Variants of a nanobody against a CRM domain-containing protein

The target was a CRM domain-containing protein from Gammaproteobacteria.

Target sequence: MELNEAQRKRLRGRAHDLHPVVMIGQHGLKPTVLEEISSALDHHQLIKIKLNVGDRDLRDEMIEQVTQYSQSQLIQRIGNVAVLYRRNPDRPDILKEAI

Starting nanobody, numbered sequentially along the chain: EVQLVESGGGLVKPGGSLRLSCAASGFGASLATKAWFRQAPGKEREFVSAIRFTGKAYYARSVKGRFTISRDNAKNSLYLQMNSLRAEDTAVYYCAATYKLGRTYTEEDMDYWGQGTLVTVSS

A model of the two together, with the target as the first chain:
Amino acid sequence: MELNEAQRKRLRGRAHDLHPVVMIGQHGLKPTVLEEISSALDHHQLIKIKLNVGDRDLRDEMIEQVTQYSQSQLIQRIGNVAVLYRRNPDRPDILKEAI
Amino acid sequence: EVQLVESGGGLVKPGGSLRLSCAASGFGASLATKAWFRQAPGKEREFVSAIRFTGKAYYARSVKGRFTISRDNAKNSLYLQMNSLRAEDTAVYYCAATYKLGRTYTEEDMDYWGQGTLVTVSS
């Protein structure tokens, strides 16, 4: 609804060469980790995070908490990597940039 | 750090109800998963219920359908509404918090603990 399928496809394409900027480990989603993710979204609008937890259902729970906290959207999930998007209106729109 | 203070314990008859409260304070308290544990005399402390930052709630099998966990983020408060109380619910109830994610928790998962509040269910 906020993003259509063409926009999501473009974001997945732009994410292909990204490297994870934040890693979440056994200590969970401490406030400092969640603030680091929000700051990365402010700066880049499209980021990868790595979820170093083996249980897939628990990784899904982590993603839900992250997207709710950061008000971001999950674009793609591959194994233990999640691609997140949040528009920052104070920066150029990455969906309008030349690919 | 997170500080937790329980209240609301007391004596209640079987079939009765009681509402426990936990005041949370400190940096990051609203972001933590909050939980209730209990310890009956002569037993180990056991998980009762948890509520995540997202509002998703979980219950031990023994209390599901009778107990309801809730929170008030504006007040940094956690609640446990206990209905249809039984003698086996007699315990010291503890408020706890953690940043770890899980579907159920052990006491070793918790980062912070309150002092406990006694609930006695007796005729």
């Amino acid at each position: 609804m906020e993003l259509n399928e063409a926009q999501r496809k473009r974001l997945r394409g732009r994410a292909h060469d990204l490297h994870p900027v934040v890693m979440i480990g056994q200590h969970g989603l401490k406030p400092t980790v969640l603030e680091e993710i929000s700051s990365a979204l402010d700066h880049h609008q499209l980021i990868k995070i790595k979820l170093n937890v083996g249980d897939r259902d628990l990784r899904d729970e982590m993603i839900e908490q992250v997207t709710q906290y950061s008000q971001s959207q999950l674009i793609q999930r591959i194994g233990n990597v999640a691609v997140l998007y949040r528009r920052n209106p104070d920066r150029p729109d990455i969906l309008k940039e030349a690919i | 750090e997170v500080q937790l203070v329980e209240s609301g314990g007391g004596l209640v008859k079987p079939g009765g109800s009681l509402r426990l409260s936990c005041a949370a304070s400190g940096f990051g308290a609203s972001l933590a998963t909050k939980a209730w544990f209990r310890q009956a005399p002569g037993k180990e402390r056991e998980f009762v219920s948890a509520i995540r930052f997202t509002g998703k709630a979980y219950y031990a099998r023994s209390v599901k359908g009778r107990f309801t966990i809730s929170r008030d983020n504006a007040k940094n408060s956690l609640y446990l509404q206990m209905n249809s109380l039984r003698a086996e619910d007699t315990a010291v109830y503890y408020c706890a918090a953690t940043y770890k994610l899980g579907r159920t928790y052990t006491e070793e998962d918790m980062d912070y603990w309150g002092q406990g509040t006694l609930v006695t269910v007796s005729s």

All structures and effects on binding came from computed models of the complex, and none was measured.

The first variant combined L31P, T54A and Y99F. In the starting nanobody, Leu31 in CDR1 rested against target Tyr69, Thr54 in CDR2 grazed target Glu64, and Tyr99 in CDR3 lay across target Leu29, Lys30 and Pro31. The combination was predicted to impair binding, so the start remained the running best. No reliable bound arrangement emerged, and no single substitution could be blamed.

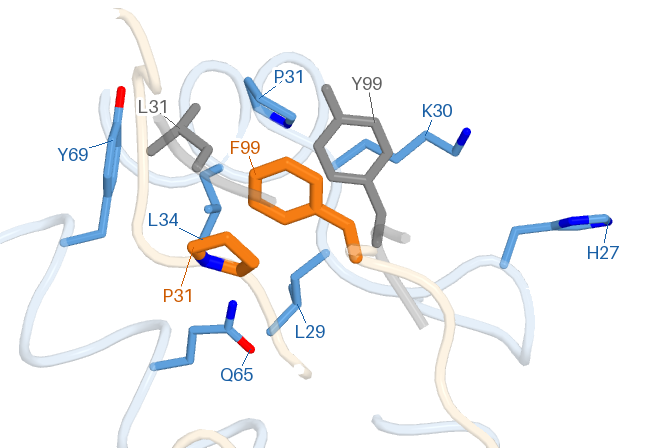
Y99F and L31P near target Leu29, Pro31 and Tyr69, with old side chains gray, new ones orange and target residues blue. Throughout, dashed lines are the polar contacts of just the one model drawn; the discussion ignores those that don't recur across predictions.

L31S changed only the leucine that met target Tyr69. It was predicted to be harmless but brought no gain and was not kept. Serine made just glancing contact with target Pro31, Leu34 and Gln65, suggesting that the leucine's packing contributed little at this stage.

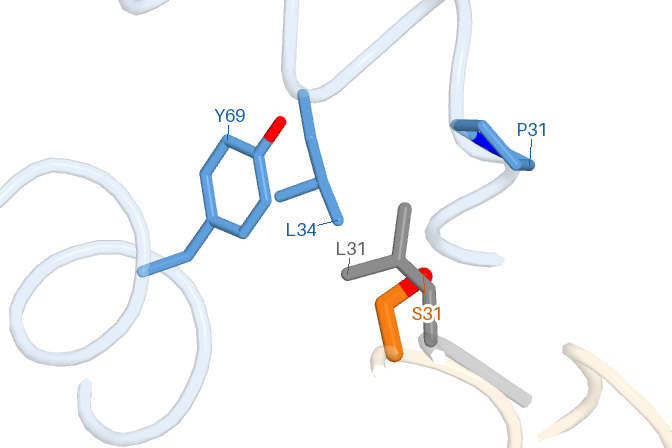
L31S beside target Pro31, Leu34 and Tyr69.

Y99G removed the ring that covered target Leu29, Lys30 and Pro31. Predicted binding was about the same, and the running best stood. Gly99 formed a backbone-to-backbone hydrogen bond with target Leu29, while binder Asp111 gained a salt bridge to target Lys30. These may have offset the lost packing.

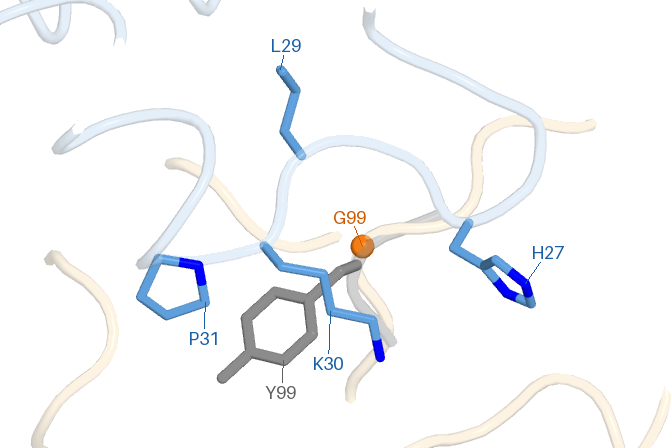
Y99G beside target His27, Leu29, Lys30 and Pro31.

In CDR2, F53V shrank a side chain that leaned on target Gln65. This was predicted to improve binding, and the variant became the running best. Valine only brushed Gln65, so added contact did not explain the gain. Perhaps the bulky ring had fitted poorly against this polar helix residue.

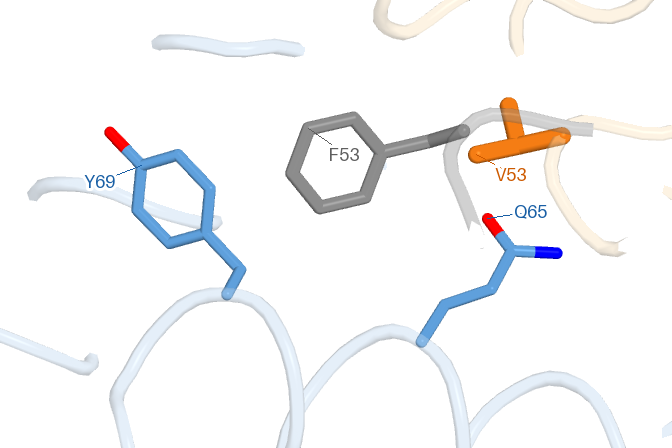
F53V near target Gln65 and Tyr69.

F27P, G28R and R52Q came together. In CDR1, Phe27 lay against target Pro31 and Gly28 lightly touched it, while Arg52 in CDR2 formed a salt bridge with target Glu61. The set was predicted to be very harmful and was dropped. The nanobody could not be placed reliably on the target, leaving the cause unresolved.

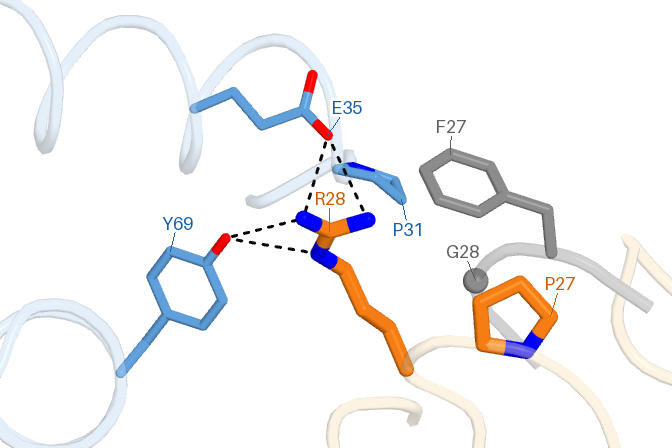
G28R and F27P near target Pro31, Glu35 and Tyr69.

L101Q put a polar amide in place of the CDR3 leucine that contacted target Met62. It was predicted to impair binding, so leucine stayed. Glutamine still met Met62 and added a hydrogen bond to target Gln65, but binder Thr54 lost its hydrogen bond to target Glu61. That loss, or the cost of burying an amide, may have outweighed the new bond.

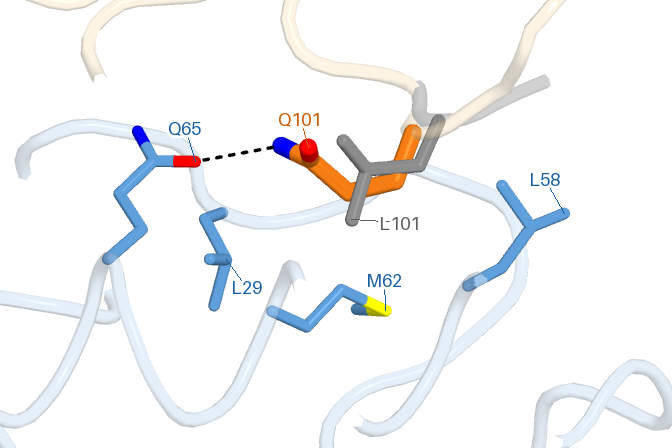
L101Q among target Leu29, Leu58, Met62 and Gln65.

Another variant joined R52G, K56R and T104D. Binder Arg52 paired with target Glu61, nearby Lys56 grazed the same glutamate, and Thr104 in CDR3 had no lasting target contact. Binding was predicted to be severely impaired, and the variant was set aside. With no trustworthy model of the complex, contacts could not explain why.

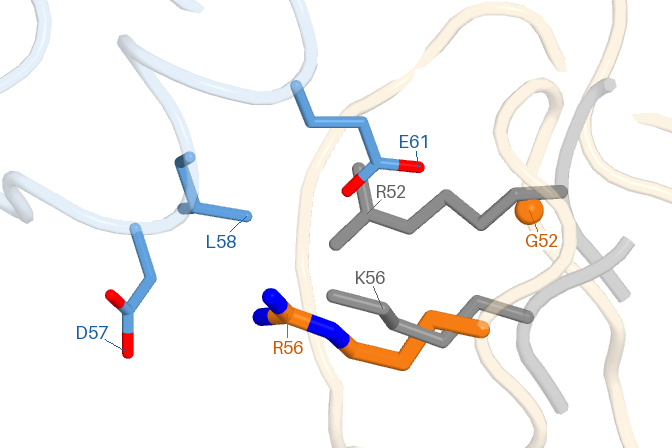
K56R and R52G near target Asp57, Leu58 and Glu61.

L101I exchanged the leucine against target Met62 for its isomer. The substitution was predicted to be harmful and was not retained. Isoleucine reached both Leu58 and Met62 of the target, so the contacts gave no clear reason. Its branching close to the backbone may have suited the loop less well.

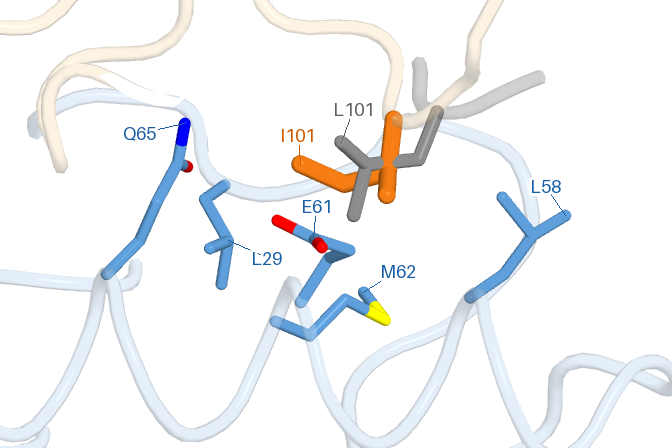
L101I beside target Leu58, Glu61 and Met62.

R52S shortened the CDR2 residue that lay along target Glu61 and paired with its charge. The predicted effect was neutral, and Arg52 stayed in the running best. Serine hydrogen-bonded to Glu61, which apparently made up for the salt bridge in this background.

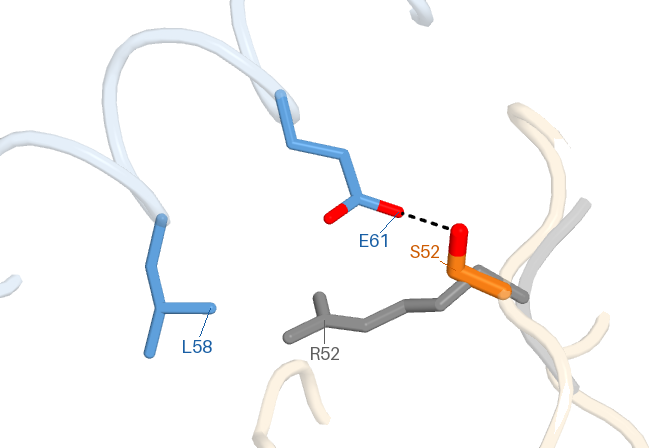
R52S beside target Leu58 and Glu61.

L101W placed a large aromatic ring where leucine met target Met62. Predicted to be helpful, it joined F53V in the running best. Tryptophan spanned target Leu29, Leu58, Glu61, Met62 and Gln65. Its broad face probably covered this largely hydrophobic patch more fully than leucine, isoleucine or glutamine could.

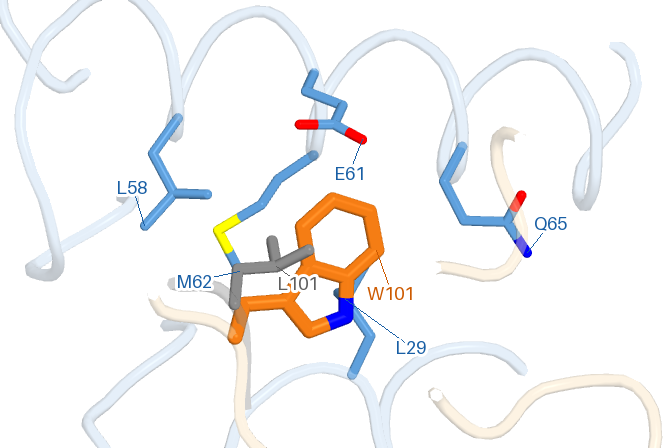
L101W among target Leu29, Leu58, Glu61, Met62 and Gln65.

Next came F27I, W101Y and G102Y. Binder Phe27 contacted target Pro31, Trp101 covered the patch around target Met62, and Gly102 skimmed target Leu58. Together they were predicted to impair binding greatly, and none was kept. The nanobody shifted, with Ile27 taking over target Pro31, Leu34 and Tyr69 from binder Leu31. Tyr101 hydrogen-bonded to target Gln65 but missed target Leu29, and Tyr102 found no steady partner. The shift may have been costly, though it could not be traced to one substitution.

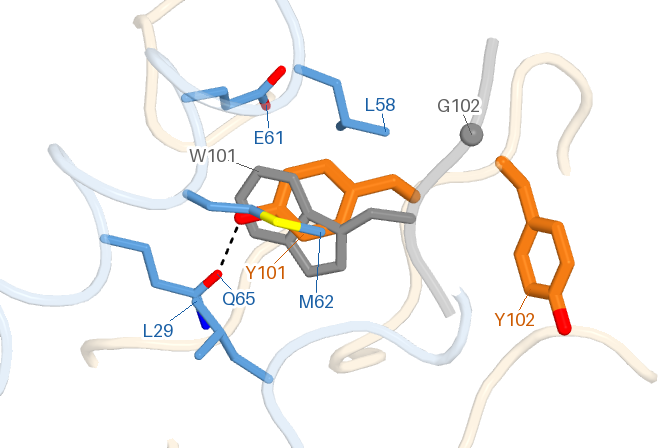
W101Y and G102Y near target Leu29, Leu58, Met62 and Gln65.

F27L replaced just the CDR1 ring that sat on target Pro31. This was predicted to be harmful, so phenylalanine remained. Leu27 made no persistent target contact, although binder Tyr99 gained packing against target Leu29. Aromatic rings stack well on proline, and leucine probably lacked the reach and flat face to do so.

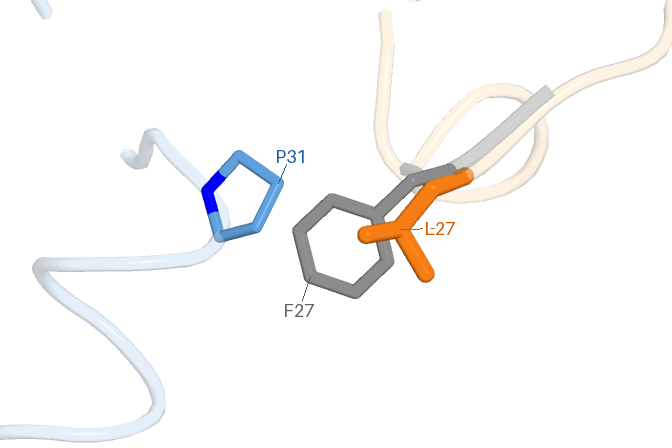
F27L beside target Pro31.

K56R, W101Y and R103H were then combined. Binder Lys56 rested on target Glu61, Trp101 covered the target's Met62 patch, and Arg103 in CDR3 formed salt bridges with target Asp55 and Asp57. The variant was predicted to improve binding, and all three substitutions were carried forward. Arg56 stayed against Glu61, while Tyr101 kept much of the ring packing and hydrogen-bonded to target Gln65. His103 traded the salt bridges for a hydrogen bond to Asp55 and packing against that residue and target Leu58. The backbone of binder Leu31 also gained a hydrogen bond to Gln65. The two rings may have shared the surface well, but no substitution could be credited alone.

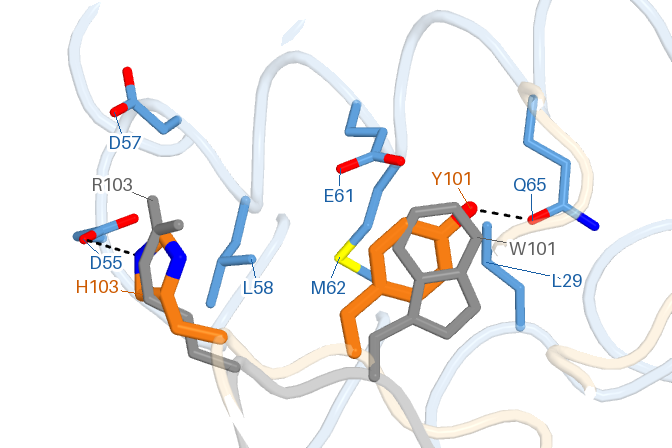
W101Y and R103H near target Asp55, Asp57, Leu58, Met62 and Gln65.

R52K swapped one positive side chain for another at the salt bridge with target Glu61. It was predicted to be very harmful, and arginine was retained. Lysine preserved both the bridge and the packing, but binder Thr54 lost its hydrogen bond and packing with Glu61. Since serine had been tolerated in an earlier background, the arrangement around this glutamate probably mattered more than charge alone.

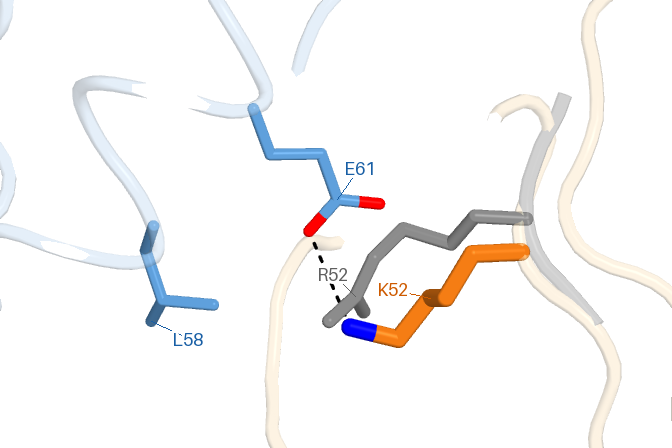
R52K beside target Leu58 and Glu61.

H103Y enlarged the ring that hydrogen-bonded to target Asp55 and lay against target Leu58. Binding was predicted to improve, making this variant the running best. Tyrosine had the same partners and kinds of contact, which left the gain unexplained, though a larger, less polar ring might fit Leu58 better.

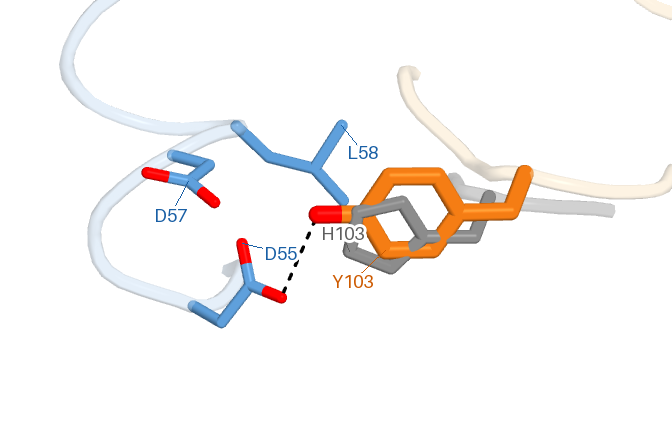
H103Y beside target Asp55, Asp57 and Leu58.

Y103S kept a hydroxyl but removed the ring that met target Asp55 and Leu58. It was predicted to impair binding sharply and was discarded. Serine lost Asp55 and only skimmed Leu58. Binder Thr54 also let go of target Glu61, while binder Tyr58 gained a hydrogen bond to it. The ring likely supplied both packing and the reach to Asp55.

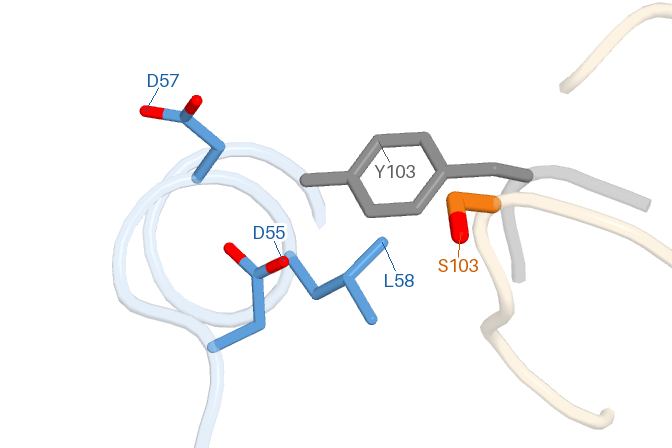
Y103S beside target Asp55, Asp57 and Leu58.

Y101N replaced the tyrosine that contacted target Leu29, Glu61 and Met62 and hydrogen-bonded to target Gln65. The change was predicted to be highly harmful, so tyrosine stayed. Asparagine hydrogen-bonded to Glu61 and Gln65 and still touched Met62, but the nanobody shifted, and its Leu31 lost contact with target Pro31, Leu34 and Gln65. As with glutamine, polar bonds seemed a poor exchange for hydrophobic bulk.

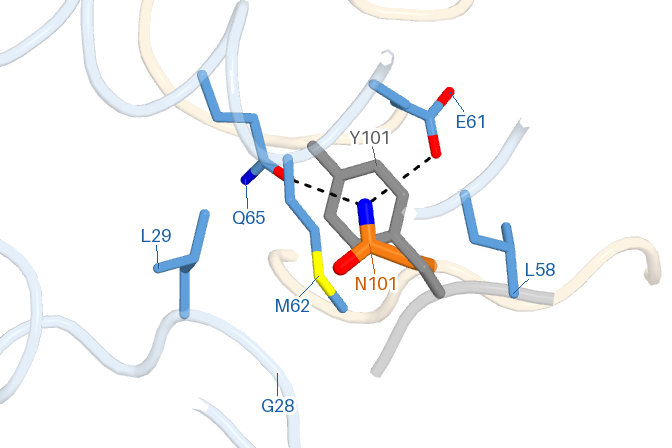
Y101N among target Leu29, Glu61, Met62 and Gln65.

The best design overall carried F53V, K56R, L101Y and R103Y. It was predicted to bind far better than the start, with a confidently modelled interface.

Final sequence: EVQLVESGGGLVKPGGSLRLSCAASGFGASLATKAWFRQAPGKEREFVSAIRVTGRAYYARSVKGRFTISRDNAKNSLYLQMNSLRAEDTAVYYCAATYKYGYTYTEEDMDYWGQGTLVTVSS

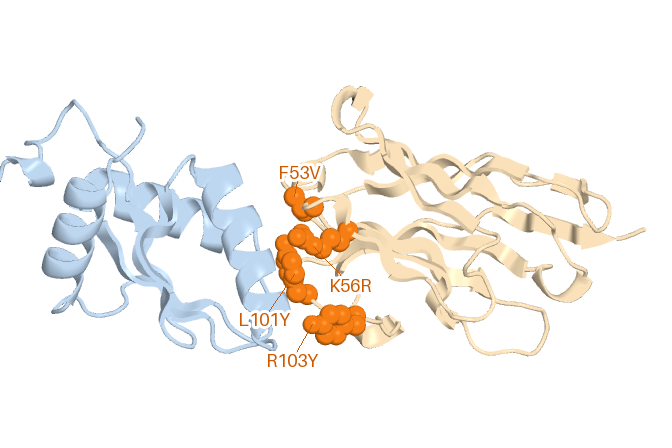
The final complex, with the target pale blue, the binder pale orange and side chains that differ from the start as orange spheres.

For this target, the predictions favored aromatic residues at binder positions 101 and 103. Tryptophan or tyrosine at 101 covered the patch around target Leu29 and Met62, while tyrosine at 103 lay on target Leu58 and hydrogen-bonded to target Asp55. In CDR2 they favored valine over phenylalanine at 53 and a polar cluster around target Glu61. In the final model, binder Arg52 and Arg56 formed salt bridges with that glutamate, Thr54 hydrogen-bonded to it, and Arg56 also paired with target Glu64. In CDR1, Phe27 was preferred against target Pro31. Binder Leu31 and Tyr99 added packing nearby, although each tolerated a smaller residue in the starting design.

The predictions argued against amides or isoleucine at binder position 101, serine at 103, leucine at 27 and lysine at 52. They also suggested protecting the hydrogen bond from binder Thr54 to target Glu61, whose loss repeatedly accompanied weaker predicted binding, even when the substitution looked conservative.